# Antibody Fv variants against cupin from Acetobacteraceae

Target, cupin from Acetobacteraceae: MKIAYLYGNLAKHEPFTIRVMMPAHSVIAPHTHNLDEMLTIISGSLDHYTGPKMNPSEGLHMEAGGFVHLPVNMAHALKAGDSGAVLQVSGVGPFVMVYVDPKDDPQHK

Starting Fv, with heavy (HC) and light (LC) chains each numbered sequentially: VH: QVQLVQSGAEVKKPGSSVKVSCKASGYTFSLSVIHWVRQAPGQGLEWMGEILLLLGTTDYNQRFKGRVTITADESTSTAYMELSSLRSEDTAVYYCARQYLESEQYLDIWGQGTLVTVSS VL: DIVMTQTPLSLSVTPGQPASISCRSSQSLQDEYGFAGFHWYLQKPGQSPQLLIYEVSNRASGVPDRFSGSGSGTDFTLKISRVEAEDVGVYYCMQDDWDSVTFGQGTKLEIK

Structure prediction before any mutation:
Amino acid sequence: MKIAYLYGNLAKHEPFTIRVMMPAHSVIAPHTHNLDEMLTIISGSLDHYTGPKMNPSEGLHMEAGGFVHLPVNMAHALKAGDSGAVLQVSGVGPFVMVYVDPKDDPQHK
Amino acid sequence: QVQLVQSGAEVKKPGSSVKVSCKASGYTFSLSVIHWVRQAPGQGLEWMGEILLLLGTTDYNQRFKGRVTITADESTSTAYMELSSLRSEDTAVYYCARQYLESEQYLDIWGQGTLVTVSS
Amino acid sequence: DIVMTQTPLSLSVTPGQPASISCRSSQSLQDEYGFAGFHWYLQKPGQSPQLLIYEVSNRASGVPDRFSGSGSGTDFTLKISRVEAEDVGVYYCMQDDWDSVTFGQGTKLEIK
């Protein structure tokens, strides 16, 4: 996955905007942020899951122009479609990510 | 002062594994991508993969076919690259390099390199 | 996979003379979403690579103004207006895109 930086300071209590590129079929496992997240689909498609699990029958399909607001500490997950997805993420920092299952964090073993 | 300091040179036997460390200092480690690049003797630079610390995600050059594992420990500001099933052609200098997410300068800081020699 | 092709692979230059290195990508490096980039690196003898030019034409901090980069699409050029002894080493172009990082083969610059 890749990040493009657009605006702000991700480490401080300030507004920010980034873009995230998800390759085809990639997954961001269930996780939370300590911020209100504004998420817009810029291109491609994904399935969006709210809550601590990715139940396959409960994924909401989203395409370019799709939008979701995630309240602080609401768990969610994403699975990119066949063409991948580009999403734009905005909020007020710090931008921090905490996986619901610590085993899903590549930084933790 | 922004710097990346790598672990020392290693001599390994074919079929074993090596784990190289890369300790960062002087900047916000979590806002970086740590890349791993190797250089065989007399050869060019070959990208191996990266860890995007902000999302905790990794991406690998498919040429290594799952032999590479990149991890990080944010508490020590250290990234690691492990290469398994070593072969003689894996003899190279291994570099870490940073991409800082809030900068347009790409791979602006490099570690000093770690020589890994694979010999029978 | 994007292939980066440098020409020449070796260059021998009289001090004070200009030098030019070309890099061609197998596909266009343009990206409206901001994920693609093109850069030049210098590896001096016995040293780690160092960033020379980022995003086609911007000099990295501390790089003399005798270095310049240009190009677009698939064709990129690094120029040194007057080569100095300290410029010896291997020059690499590099692209980053959606899912890969690729270096050119390198161009060795020597003083004759």

All structures and outcomes here are computed predictions, untested by experiment.

## HC L53I, T58R and L101M

For binding to the target, HC L53I, T58R and L101M together are predicted to be detrimental. HC R58 hydrogen-bonds to the target's P106 backbone and HC M101 reaches target L10, but HC I53 loses the backbone hydrogen bond and most of the packing with target Q107. That loss may outweigh the gains. The starting design remains the template.

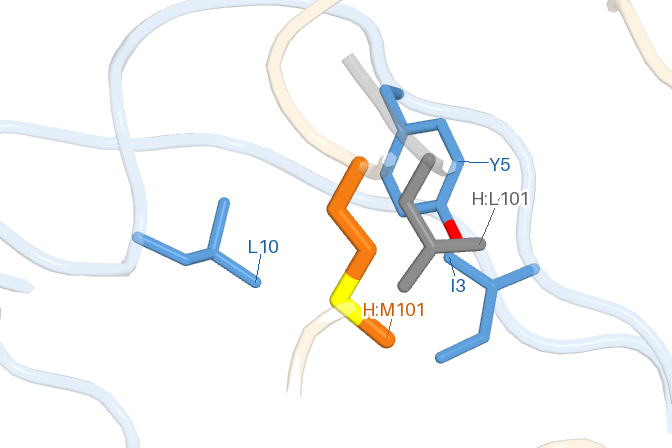
HC L101M beside target I3, Y5 and L10, with the old side chain gray, the new one orange and target residues blue. Throughout, dashed lines are the polar contacts of just the one model drawn; the text goes by what most predictions agree on, which may be fewer bonds.

## HC Y106F

With HC Y106F, the complex is expected to be about as stable as before. The tyrosine only grazes target K2 and the phenylalanine makes no lasting contact, so the hydroxyl seems dispensable. The mutation is not kept.

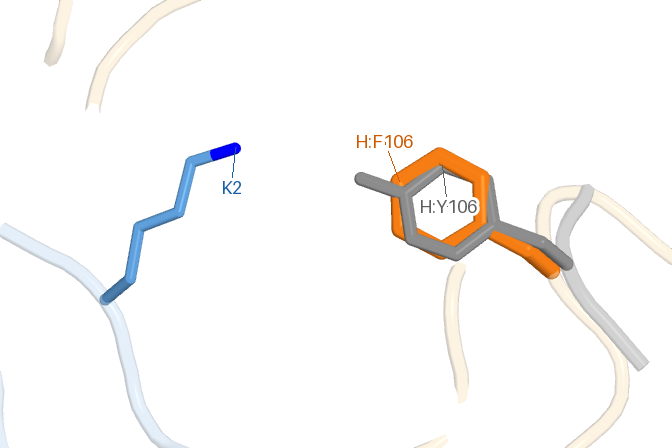
HC Y106F with target K2.

## HC L31G and D59R

The HC L31G/D59R mutant is predicted to bind worse. Glycine gives up the leucine's hydrophobic contact with target L10, while arginine brings positive charge against target K2. Either could be responsible, and both are dropped.

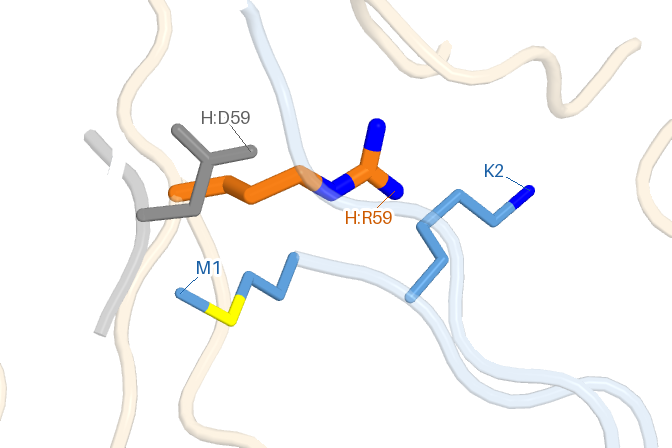
HC D59R with target M1 and K2.

## HC G56Q

For predicted binding, HC G56Q is roughly neutral. Where glycine brushes target D105, P106 and Q107, glutamine lies against target Y99 and P106 and hydrogen-bonds to the M97 backbone. The added contacts bring no evident benefit, and the template stands.

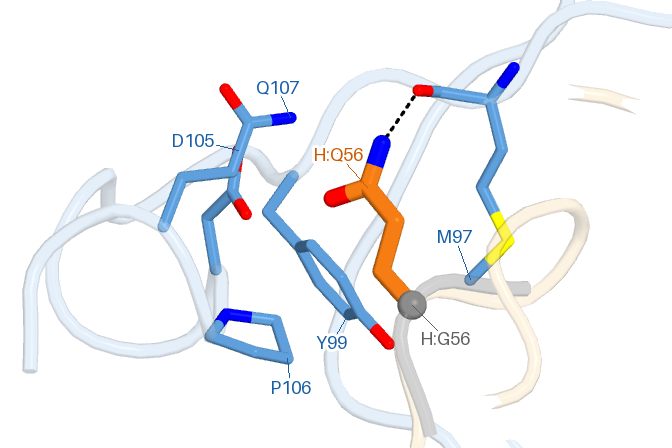
HC G56Q with target M97, Y99, D105, P106 and Q107.

## LC W98L

Assuming the binder acquires LC W98L, the modelled complex is more stable. Tryptophan rests on target M21 and V86, whereas leucine sits against target K2, M21 and P23 and forms a backbone-to-backbone hydrogen bond with M1. Closer engagement of the target's N-terminus may explain the gain. This mutant becomes the template.

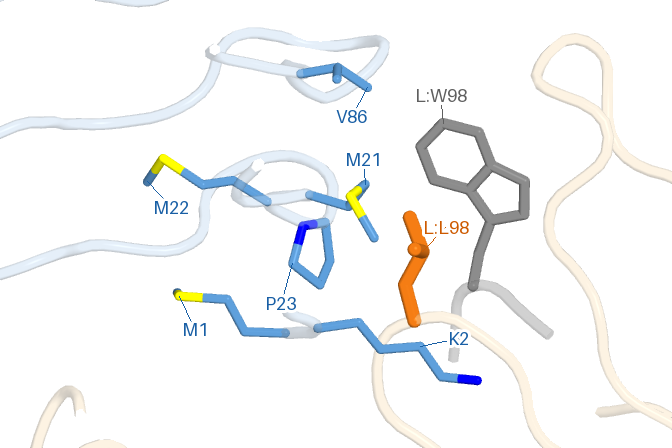
LC W98L with target M1, K2, M21, P23 and V86.

## HC L52I

The HC L52I mutant is predicted to bind better. Isoleucine retains the contact with target I3 and adds M1, suggesting that its branching suits this hydrophobic spot. The mutation is carried forward.

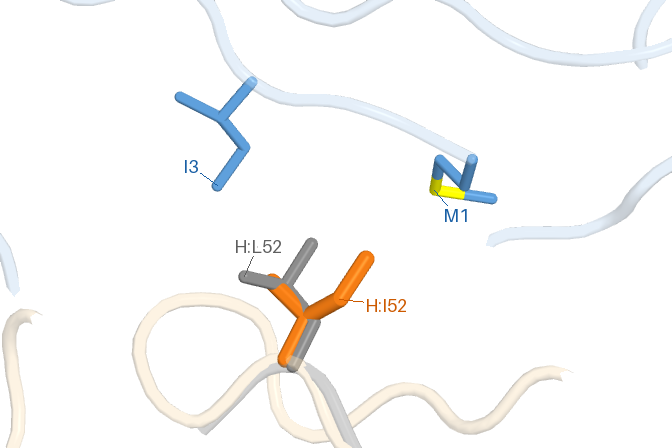
HC L52I with target M1 and I3.

## HC I52P

For binding, HC I52P is computed to be strongly detrimental. Proline leaves target M1 and I3, the binder shifts, and HC L55 loses its packing with target F95 and its backbone bond to Y99. Proline's constrained backbone probably distorts CDR-H2. The template keeps isoleucine.

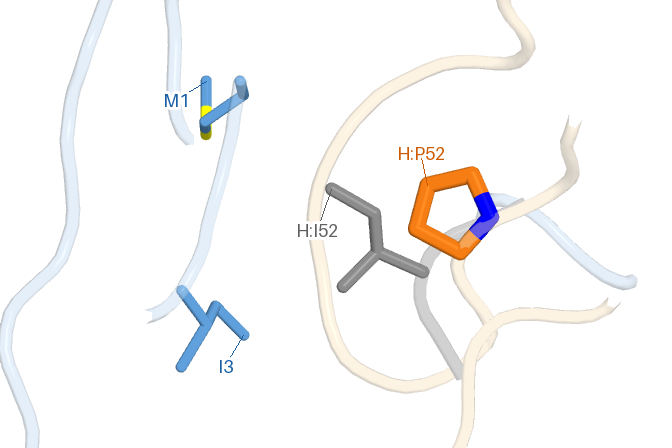
HC I52P with target M1 and I3.

## HC I52R and L55E

With HC I52R and L55E, the complex is expected to be far less stable. The original side chains together cover target M1, I3, F95 and M97. Neither replacement holds a contact, and the binder docks differently. Charges seem ill suited to this nonpolar surface, and the pair is discarded.

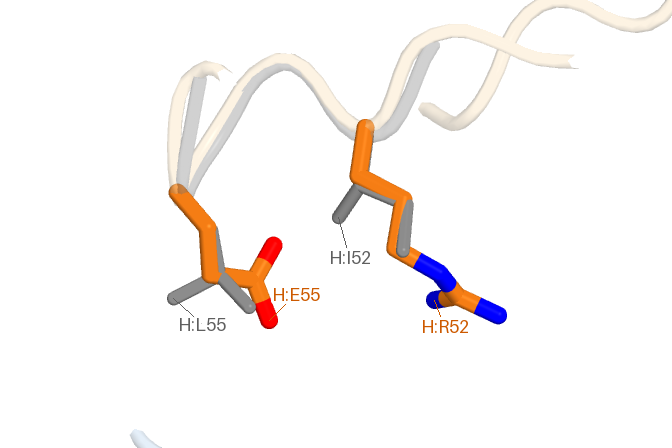
HC L55E and I52R, with the old binder laid onto the new pose and no target residue close enough to draw.

## HC L101I with LC Y33G and G37N

The mutant combining HC L101I with LC Y33G and G37N is predicted to bind better. HC I101 meets target I3 as leucine does. LC position 33 trades glancing contacts with target S43 and V86 for one with M21, and LC N37 just reaches target K2. These small changes do not explain the gain. All three mutations enter the template.

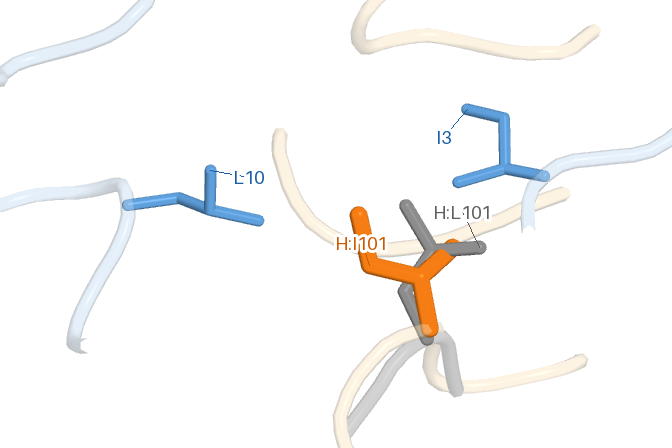
HC L101I with target I3 and L10.

## HC L55M and D59V

For predicted binding, HC L55M with D59V is highly detrimental. Methionine picks up target M1 and I28 but loses F95, and valine cannot make the aspartate's hydrogen bond to the target's M1 backbone. Either loss could matter, and the template is unchanged.

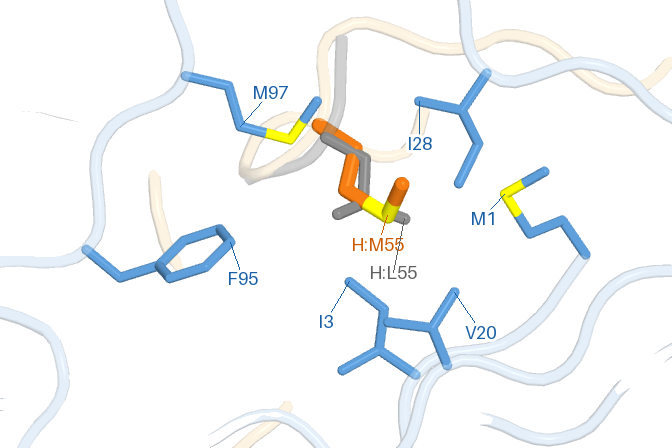
HC L55M with target M1, I3, V20, I28, F95 and M97.

## HC G56A with LC D96I and D99S

If the binder acquires HC G56A with LC D96I and D99S, the modelled complex is much less stable. LC I96 still touches target K2, but without the salt bridge or backbone hydrogen bond, and LC S99 largely releases target P23. HC A56 engages target Y99, while HC E74 loses target H108 and K109. The lost bonds to target K2 are a plausible, unisolated cause. None of the mutations is kept.

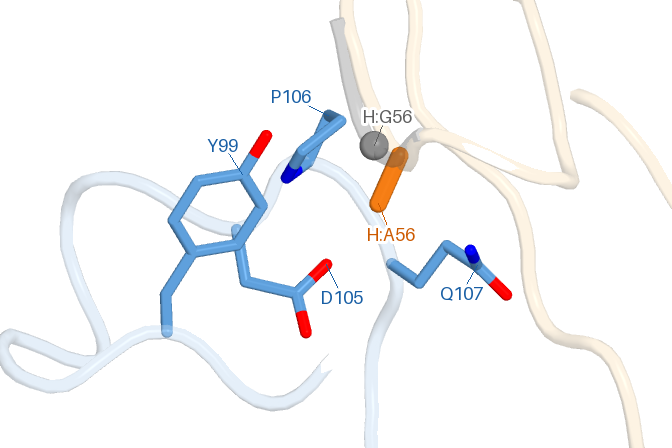
HC G56A with target Y99, D105, P106 and Q107.

## HC L54W

The HC L54W mutant is predicted to bind far worse. Leucine fits against target I3 and F95, where tryptophan may be too bulky, though the mutant cannot be placed reliably enough to tell. Leucine stays.

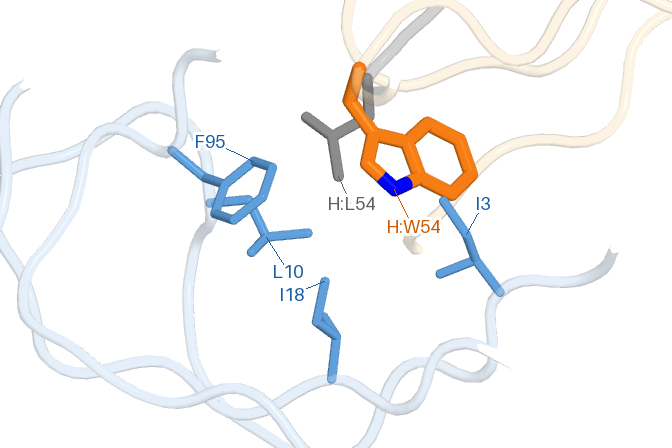
HC L54W laid onto the earlier design's pose, with target I3, L10, I18 and F95.

## HC L53S and E102I with LC D96H

For binding, HC L53S and E102I with LC D96H are predicted to be severely detrimental. In the template, HC L53 bonds to target Q107, LC D96 pairs with target K2, and HC E102 lies on target Y5 while hydrogen-bonding to the L10 backbone. The mutant has no trustworthy pose, so the damage cannot be apportioned, and it is set aside.

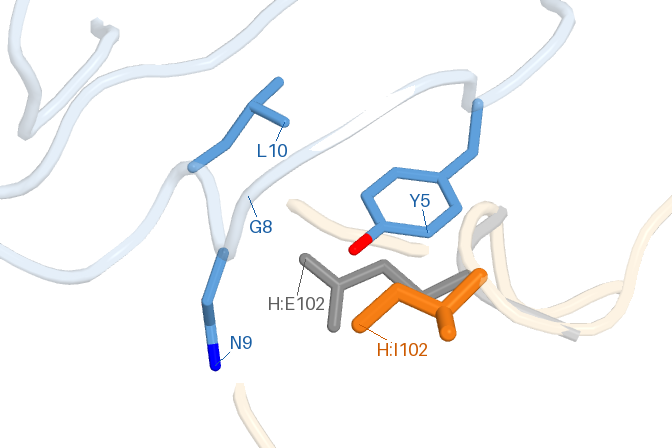
HC E102I with target Y5, G8, N9 and L10.

## HC I52F and E102L with LC N37W

With HC I52F and E102L plus LC N37W, the complex is expected to be far less stable. No dependable binding geometry emerges. Leucine cannot reproduce the glutamate's hydrogen bond to target L10, and the new aromatic rings might crowd target M1 and K2. The template stands.

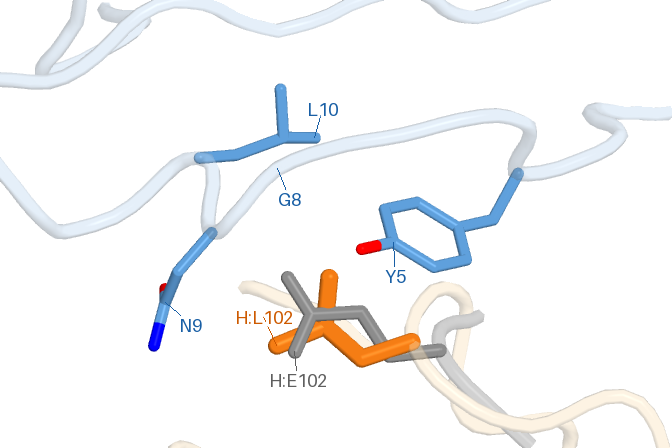
HC E102L with target Y5, G8, N9 and L10.

## HC E50K with LC L98W

The mutant carrying HC E50K and LC L98W is predicted to bind better. HC K50 hydrogen-bonds to the backbone of target M1, a residue the glutamate only skims. LC W98 keeps the leucine's backbone bond to target M1, gives up K2, and spreads across M21, M22, P23, G84 and A85. LC D96 loses its salt bridge to target K2, so that pairing appears dispensable here.

Tryptophan sits differently than in the starting design, which suggests that its value depends on its surroundings, though the lysine could equally supply the gain. Both mutations join the template.

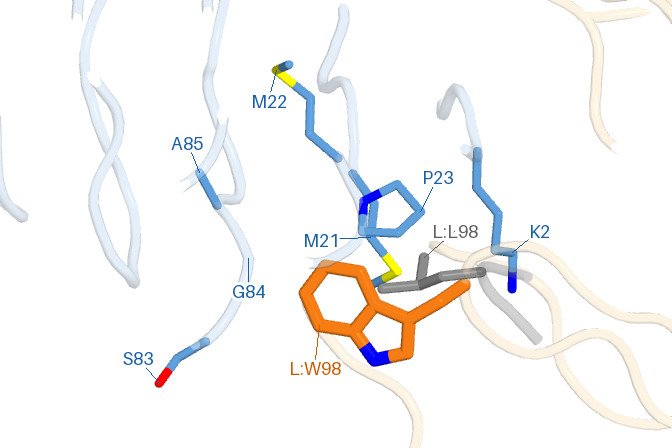
LC L98W with target K2, M21, M22, P23, G84 and A85.

## HC G56D with LC D99T

For computed binding, HC G56D with LC D99T is strongly detrimental. LC T99 preserves the contact with target P23. HC D56 gains hydrogen bonds to target Y99 and Q107 but puts negative charge beside D105, while HC L53 and A72 lose backbone bonds to target Q107 and P106, respectively. Since glutamine is tolerated here in an earlier template, repulsion is a likelier cause than size. Neither mutation is kept.

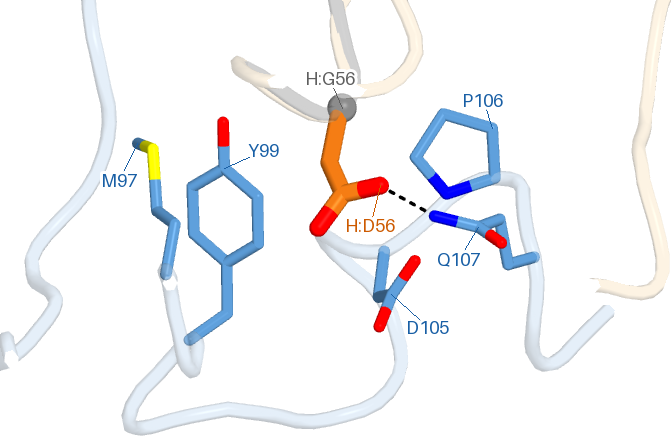
HC G56D with target M97, Y99, D105, P106 and Q107.

## HC L54Q

Assuming the binder acquires HC L54Q, the modelled complex is far less stable. Glutamine finds no steady partner, the pose shifts, and both HC positions 54 and 55 lose target F95. A polar amide seems a poor substitute for leucine against this ring, and the template is retained.

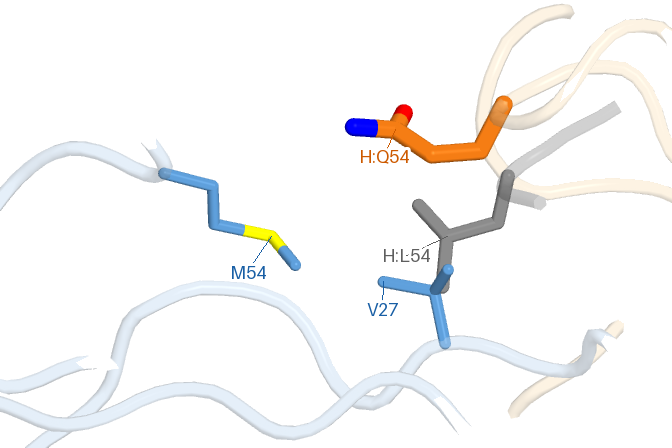
HC L54Q with target V27 and M54, the old binder laid onto the new pose.

## The resulting design and what the target favors

The best design carries HC E50K, L52I and L101I with LC Y33G and G37N, and has tryptophan again at LC 98. It is predicted to bind far better than the starting design, through a confidently modelled interface.

Its sequence: VH: QVQLVQSGAEVKKPGSSVKVSCKASGYTFSLSVIHWVRQAPGQGLEWMGKIILLLGTTDYNQRFKGRVTITADESTSTAYMELSSLRSEDTAVYYCARQYIESEQYLDIWGQGTLVTVSS VL: DIVMTQTPLSLSVTPGQPASISCRSSQSLQDEGGFANFHWYLQKPGQSPQLLIYEVSNRASGVPDRFSGSGSGTDFTLKISRVEAEDVGVYYCMQDDWDSVTFGQGTKLEIK

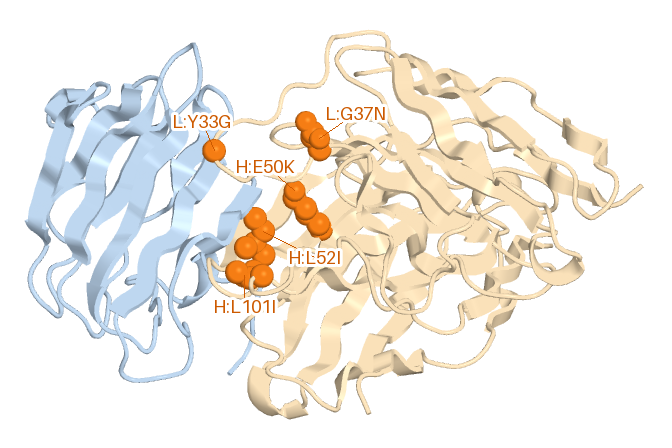
The whole final complex, with the target pale blue, the binder pale orange and side chains that differ from the start as orange spheres.

The predictions favor medium-sized aliphatic side chains in CDR-H2: HC I52 on target M1, HC L54 on target F95, and HC L55 among target I3, V20, F95 and M97. Single mutations support the choices at HC 52 and 54. The light chain supplies broad hydrophobic cover, with LC W98 over target M21 to P23, where leucine also serves, and the unvaried LC F35 across the target strands bearing I3, V20 and V86.

Around this core, the models favor hydrogen bonds to the target's backbone, from HC K50 and D59 to target M1 and from HC E102 to target L10. They also favor keeping HC L31 on target L10, HC L53 on target Q107 and LC D96 on target K2, although all these preferences rest on combined mutations.

The predictions argue against proline at HC 52 and against tryptophan or glutamine at HC 54. With less certainty about the individual cause, they also disfavor charge at HC 52 and 55, an acid at HC 56 beside target D105, and hydrophobic replacements for HC D59, HC E102 or LC D96.